The target was the bacterial RNA polymerase sigma factor RpoS.

Target sequence: MKQSIVKWLFELNAKQREVLARRFGLLGYEAATLEDVGREIGLTRERVRQIQVEGLRRLREILQTQGLNIEALFREEVSICQKGQSQARLAFFLLVHGTC

Starting minibinder: SNRIIELLEDEEEQLIEFLAYLLEKLINIAKRGVSPEALIMLIRMIIINIDFFIEFIEFVDRVIDRRDDEEEEEEFEQ

Modelled complex:
């Protein structure tokens, strides 16, 4: 259930994921400043800011795609629940609906 | 200068807090049963705020990063 945004964060590269998770307080991190993140990762504040921007651009594209997929799935897949679906579609369906 | 930097840092913190709030809502909405319209709208809000944050950071980069060494400071003097 909590896996929707967490799973999407794992589509980022590892640096992007760690920077965003630390900035937003996700994945078990506490929200931290750019300076604190830089201290933890061993990068300058400016490098962390750059990684943050690139990670947010990636996350934006992921969210845009998932929003379109969710709309299409709800219009079509709600009437076709379950077993006839690929495992990827079933996993996504369960993530959104909780069960099928 | 210091006042501009403080204002920009305060605004950046507010944007981060709002994005964190929206992302937390996205995580929690998946737990509660959701209309597709509500989920899509929340995703759109997050996207809009990401776009705004990136534009803000690029603005700050022009104002503050270039003053990091004070070499190519152009002038906003006053």
């Amino acid at each position: 259930m909590k896996q929707s945004i967490v799973k999407w964060l794992f589509e980022l590269n590892a640096k992007q994921r760690e920077v965003l998770a630390r900035r937003f307080g996700l994945l078990g991190y506490e929200a931290a400043t750019l300076e604190d993140v830089g201290r933890e990762i061993g990068l300058t504040r400016e490098r962390v800011r750059q990684i943050q921007v690139e990670g947010l651009r990636r996350l934006r594209e992921i969210l845009q795609t998932q929003g379109l997929n969710i709309e299409a799935l709800f219009r079509e897949e709600v009437s076709i629940c379950q077993k006839g679906q690929s495992q990827a579609r079933l996993a996504f369906f369960l993530l959104v609906h909780g069960t099928c | 200068s210091n006042r501009i930097i403080e204002l920009l840092e305060d605004e950046e913190e507010q944007l981060i807090e709002f994005l964190a709030y929206l992302l937390e809502k996205l995580i929690n909405i998946a737990k509660r049963g959701v209309s597709p319209e509500a989920l899509i709208m929340l995703i759109r809000m997050i996207i809009i705020n990401i776009d705004f944050f990136i534009e803000f950071i690029e603005f700050v980069d022009r104002v503050i990063d270039r003053r990091d060494d004070e070499e190519e400071e152009e002038e906003f003097e006053q």

All structures and effects on binding were computational predictions and have not been tested by experiment.

The first mutant, F53→W in the binder's second helix, was expected to be a far weaker binder than the start. The phenylalanine had rested against target L56, and the tryptophan reached target Q52 and V53 as well. Touching more residues evidently did not mean fitting better, and the indole may have been too bulky for this stretch of the target helix. The start remained the running best.

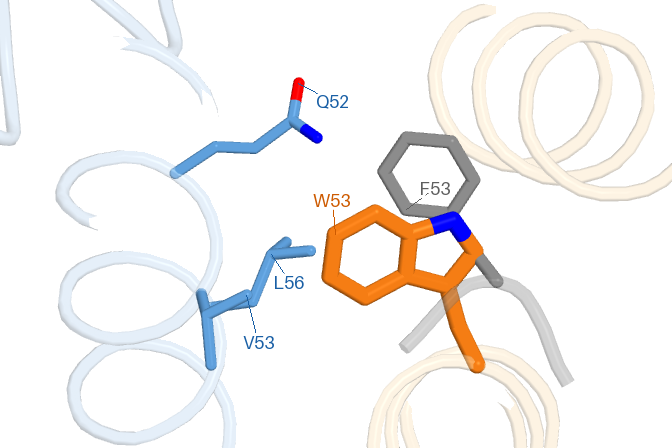
F53→W beside target Q52, V53 and L56, with the old side chain gray, the new one orange and target residues blue. Throughout, dashed lines are the polar contacts of just the one model drawn; the text counts only contacts that most of the models share.

V34→T/E58→D was computed to be about neutral and was not kept. Binder position 34, in a loop, had no lasting contact in either form. The shorter aspartate gave up the salt bridge from E58 to target R57, which suggests that this pair was dispensable.

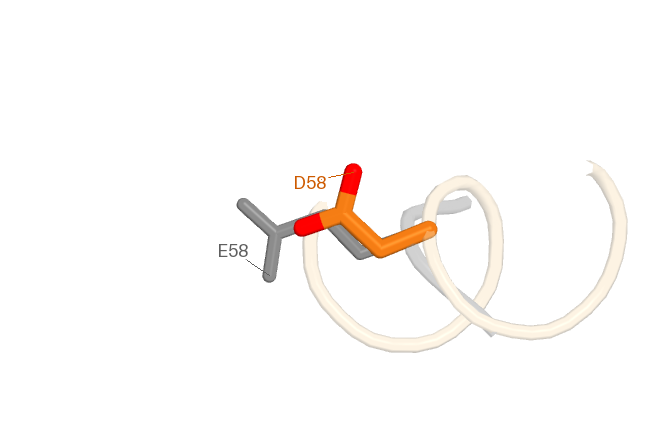
E58→D, with the old binder laid onto the new pose and no target residue near enough to draw.

I16→V/E37→R was expected to help, and it became the running best. In the binder's first helix, I16 had touched target R23 and F24, whereas valine, one carbon smaller, kept only F24. Position 37 held no steady partner with either charge. The binder also shifted on the target, perhaps into a better fit, but neither mutation could be credited alone.

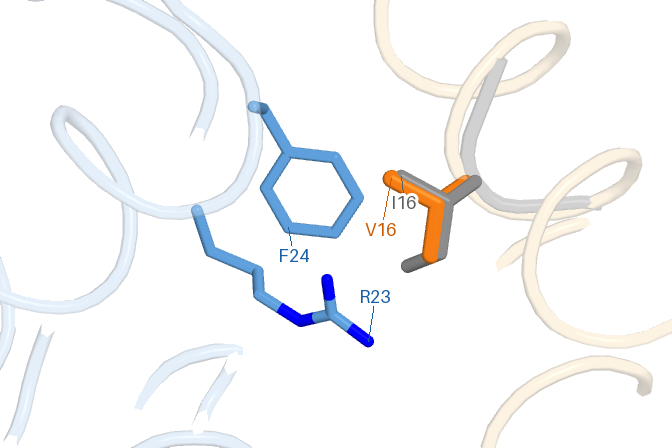
I16→V near target R23 and F24, with the old binder laid onto the new pose.

P36→W/R37→W, at the start of the second helix, was computed to be unfavorable and was dropped. W36 kept the proline's contact with target F74 and added I70, while W37 newly met target F74, F92 and F93. These added hydrophobic contacts did not explain the result, though two large rings may have been hard to accommodate.

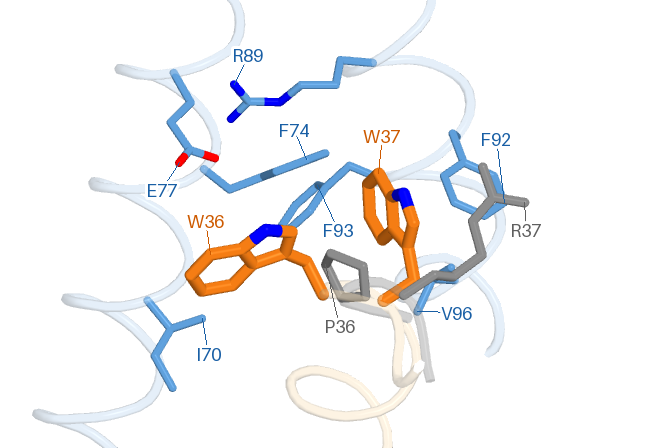
P36→W/R37→W near target I70, F74, F92 and F93, with the old binder laid onto the new pose.

With F53→L, the design was expected to be a stronger binder, and this mutation was carried forward. The ring had been touching target Q52 and L56, and leucine kept just L56. As the pose shifted, binder A30 reached target K2 and binder I57 gained a backbone hydrogen bond to target R49. Together with the tryptophan result, this suggests that a smaller hydrophobic side chain at 53 let the helix settle better.

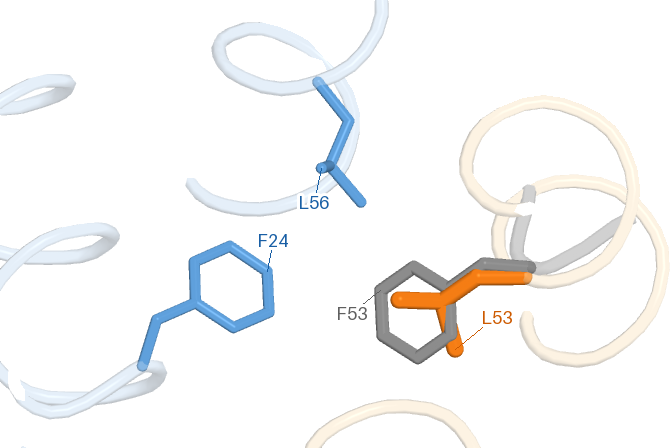
F53→L near target F24 and L56, with the old binder laid onto the new pose.

E13→D/I50→T was expected to hurt greatly and was discarded. Binder E13 had formed a salt bridge with target R23, and I50 had nestled among target L56, L59 and R60. The mutant could not be placed reliably, so its contacts were unknown. A polar hydroxyl among the leucines is a plausible cause, although the shortened acid may have contributed.

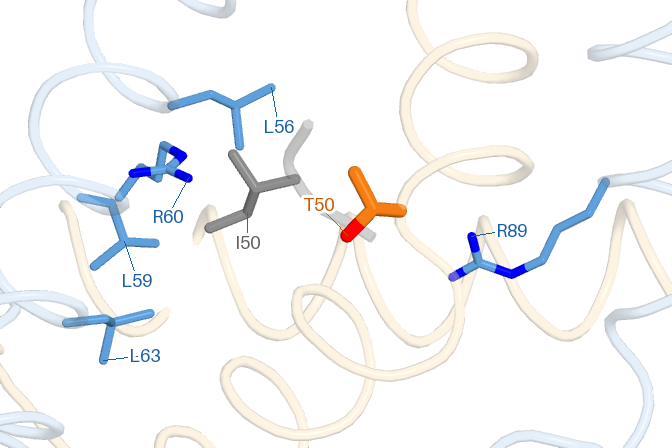
I50→T laid onto the earlier design's pose, near target L56, L59, R60 and L63.

The mutant E9→N/A20→E was expected to be a weaker binder than the running best. N9 only grazed target R45, where E9 had made a salt bridge, and E20 put a charge against target F24 in place of a methyl group. The binder moved, gaining contact with target I5 through I27 but losing contacts with target K2, W8 and L26. Either the lost charge pair or the acid beside the ring could have been responsible.

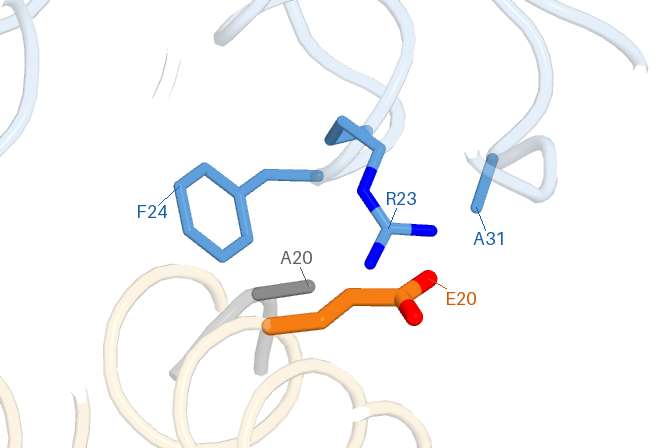
A20→E beside target R23, F24 and A31.

F18→R was computed to make little difference and was not adopted. Neither side chain engaged the target steadily, which probably explains why so drastic a swap in the first helix was tolerated. Binder A30 parted from target K2 at no evident cost.

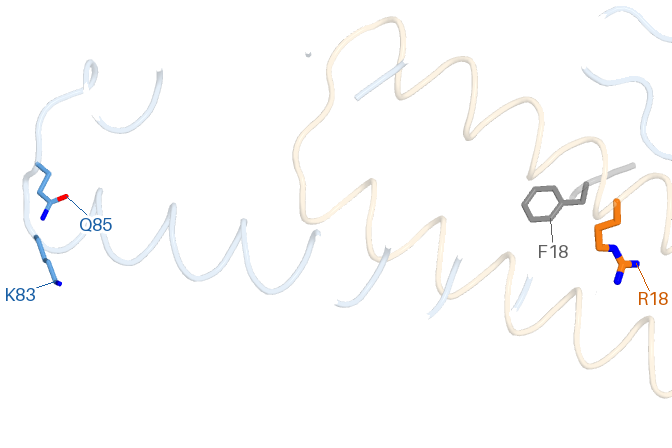
F18→R with target K83 and Q85.

For Y21→F/F56→L, the expected binding was about unchanged, and the running best stayed. Binder position 21 lacked a stable contact with or without its hydroxyl. F56 had leaned on target F92, which leucine no longer did, and the pose shifted. That aromatic pairing apparently contributed little.

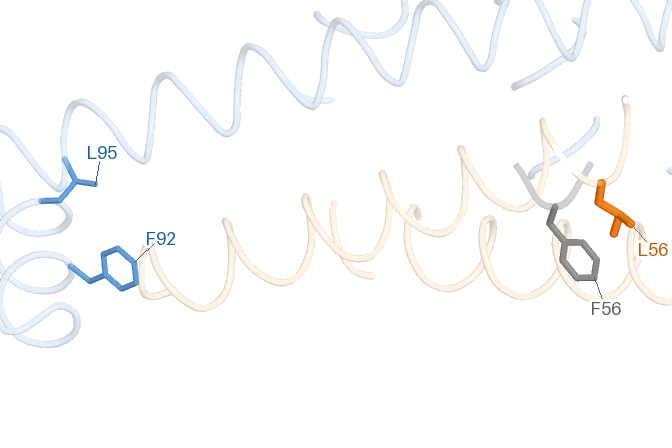
F56→L with target F92 and L95.

I43→F was computed to be unfavorable, so isoleucine stayed. From the second helix it had fitted against target W8, L63 and G67. Phenylalanine kept these and added target Q66 and I70. Elsewhere, binder I27 gained target I5, but binder L23 and A30 lost target L26 and K2. The larger ring may have acted as a wedge, disturbing how the first helix lay.

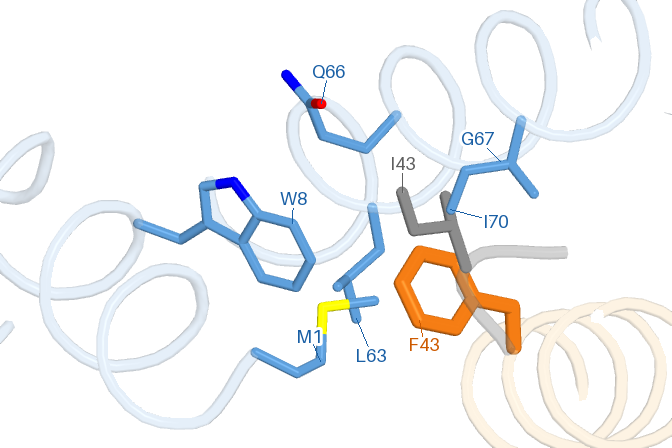
I43→F among target W8, L63, Q66, G67 and I70.

L23→D/P36→S was expected to give a much weaker binder and was set aside. Binder L23 had covered target F24 and L26, and P36 had met target F74. No trustworthy pose emerged for the mutant. Both mutations made nonpolar contact residues polar, and burying an aspartate would likely be especially costly, but their effects were not separated.

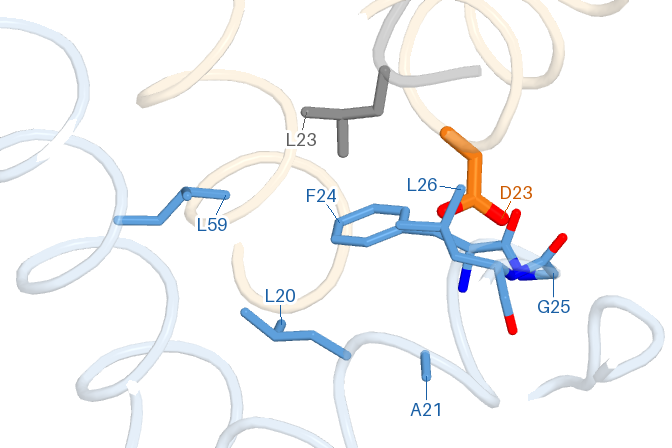
L23→D laid onto the earlier design's pose, near target F24, G25, L26 and L59.

E24→N/D69→A was computed to be favorable and became the running best. Binder E24 had only brushed target L26, whereas N24 made a hydrogen bond to the backbone of target F24. An amide can donate a hydrogen bond to a backbone carbonyl, which a charged carboxylate cannot. Position 69 had no regular contact before or after, so the new bond may explain the gain, but neither mutation was tried alone. Binder A30 again lost target K2.

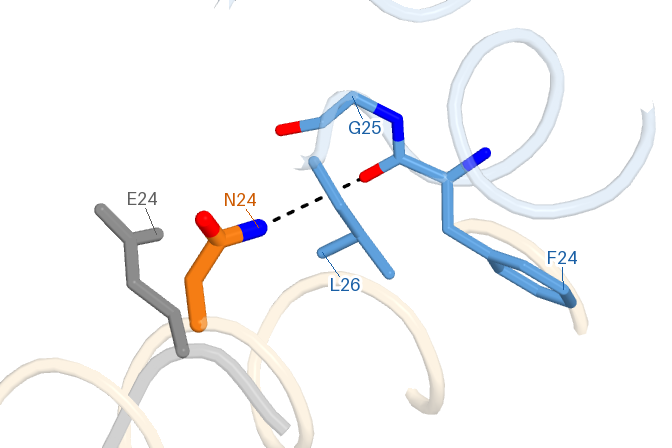
E24→N beside target F24, G25 and L26.

F18→R/I40→L was expected neither to help nor to hurt, and was not retained. Binder position 18 again found no steady partner. L40 preserved the isoleucine's contacts with target I70 and E71 and added G67, so this site seemed to accept either branching pattern.

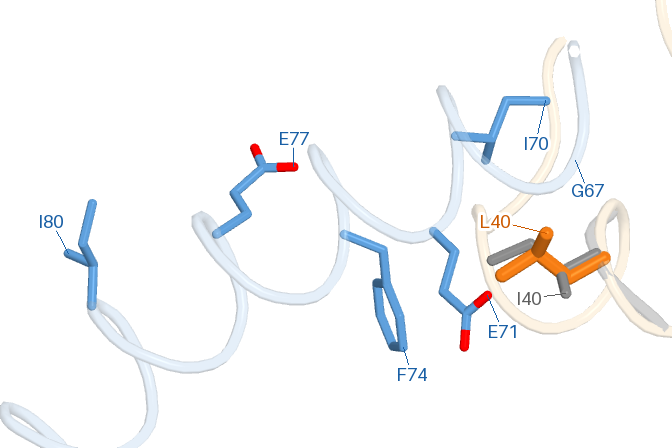
I40→L near target G67, I70, E71 and F74.

The same exchange farther along the second helix, I50→L/I54→L, was expected to hurt, and both isoleucines stayed. L50 still touched target L56, L59 and R60, while L54 added target V53 to L56 and R57. Binder V16, however, lost target R23. Such similar contacts explained little, though the shape of isoleucine may have suited one or both sites better.

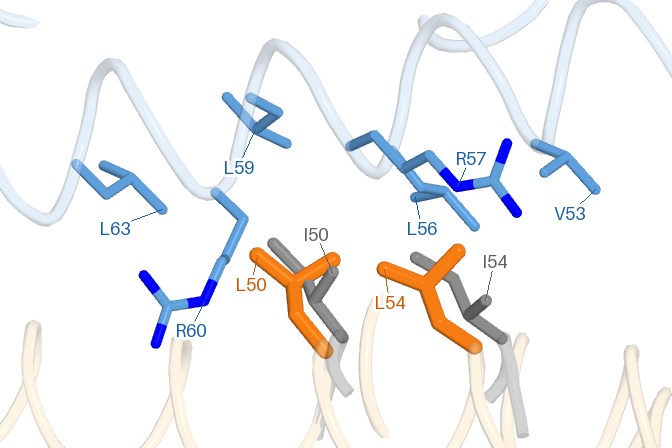
I50→L/I54→L along target V53, L56, R57, L59 and R60.

E12→Q/I54→E was computed to be strongly unfavorable and went no further. Neutral Q12 lost the salt bridge to target R49. E54 scarcely reached target R57 despite their opposite charges, and it gave up the isoleucine's contact with target L56. In the shifted pose, binder L53 also left L56, and binder I57 lost its backbone hydrogen bond to R49. Together the mutations appeared to loosen the hold on this target helix.

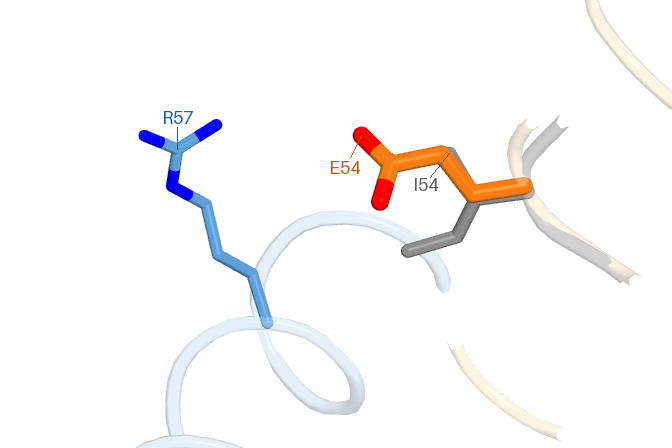
I54→E near target R57, with the old binder laid onto the new pose.

R44→K/N49→E was expected to bind about as well as the running best, which it did not replace. Lysine maintained the arginine's salt bridge with target E71, suggesting that either positive group would serve. Binder position 49 made no persistent contact as amide or acid.

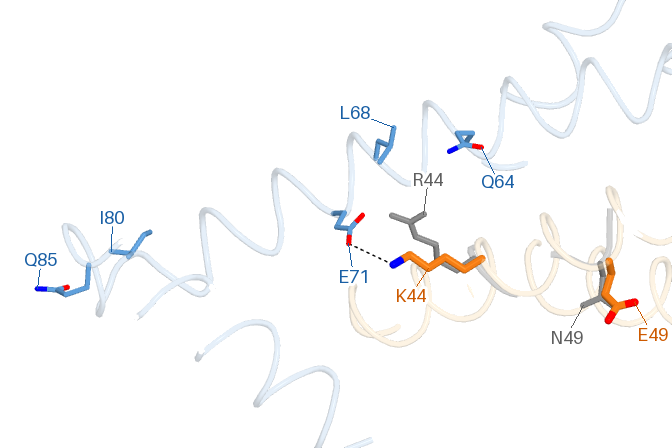
R44→K/N49→E with target Q64, L68, E71, I80 and Q85.

The computed effect of E55→R/F59→L was roughly neutral, and the pair was left out. Neither of these second-helix positions held on to the target before or after. Binder D51 no longer lay snugly against target R60, with no apparent penalty.

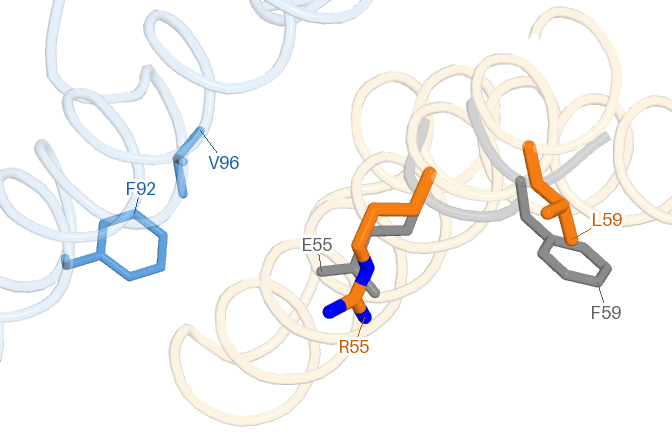
E55→R/F59→L with target F92 and V96.

L8→W/D51→E was expected to produce a weaker binder and was not kept. Binder position 8 had no settled contact with either side chain. E51 still lay against target R60 but lacked the salt bridge that D51 had made. The extra methylene may have carried the carboxylate out of position, although an effect of the tryptophan could not be excluded.

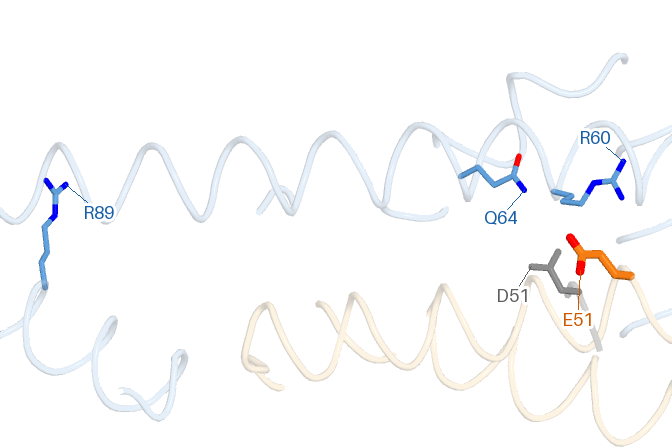
D51→E near target R60, Q64 and R89.

The best design overall carried I16→V/E24→N/E37→R/F53→L/D69→A. It was expected to be a far stronger binder than the start, and its interface was modeled with confidence.

Final sequence: SNRIIELLEDEEEQLVEFLAYLLNKLINIAKRGVSPRALIMLIRMIIINIDFLIEFIEFVDRVIDRRDAEEEEEEFEQ

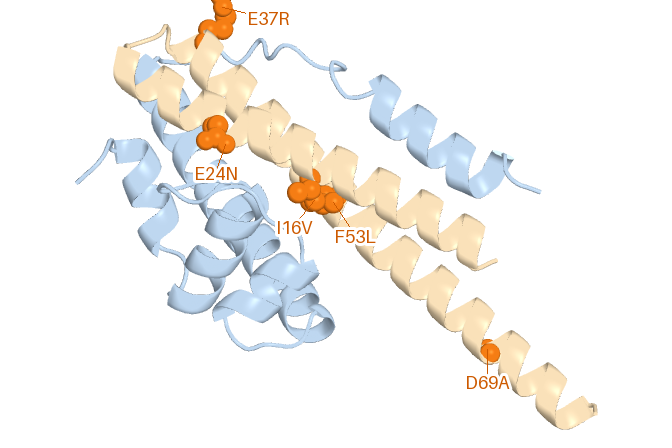
The final complex, with the target pale blue, the binder pale orange and side chains that differ from the start shown as orange spheres.

The predictions favored a binder whose second helix laid medium-sized aliphatic side chains along the target surface from V53 to I70. Binder I40, I43, I47, I50, L53 and I54 formed much of this strip. The clearest preferences were for leucine over aromatic rings at 53 and isoleucine over phenylalanine at 43. Isoleucines did better than leucines as a pair at 50 and 54, while 40 accepted either. On the first helix, the favored design surrounded target F24 with nonpolar V16, L19, A20 and L23, and offered its backbone a hydrogen bond from N24.

Around this core, the predictions favored keeping binder acids E9, E12, E13 and D51 opposite target R45, R49, R23 and R60, respectively, although each was changed only alongside another mutation. Either arginine or lysine at binder 44 suited target E71. The changes to avoid, by these estimates, were bulky rings in the aliphatic strip or at 36 and 37 together, and polar or charged replacements for nonpolar contacts, as in the double mutants involving 20, 23, 50 and 54.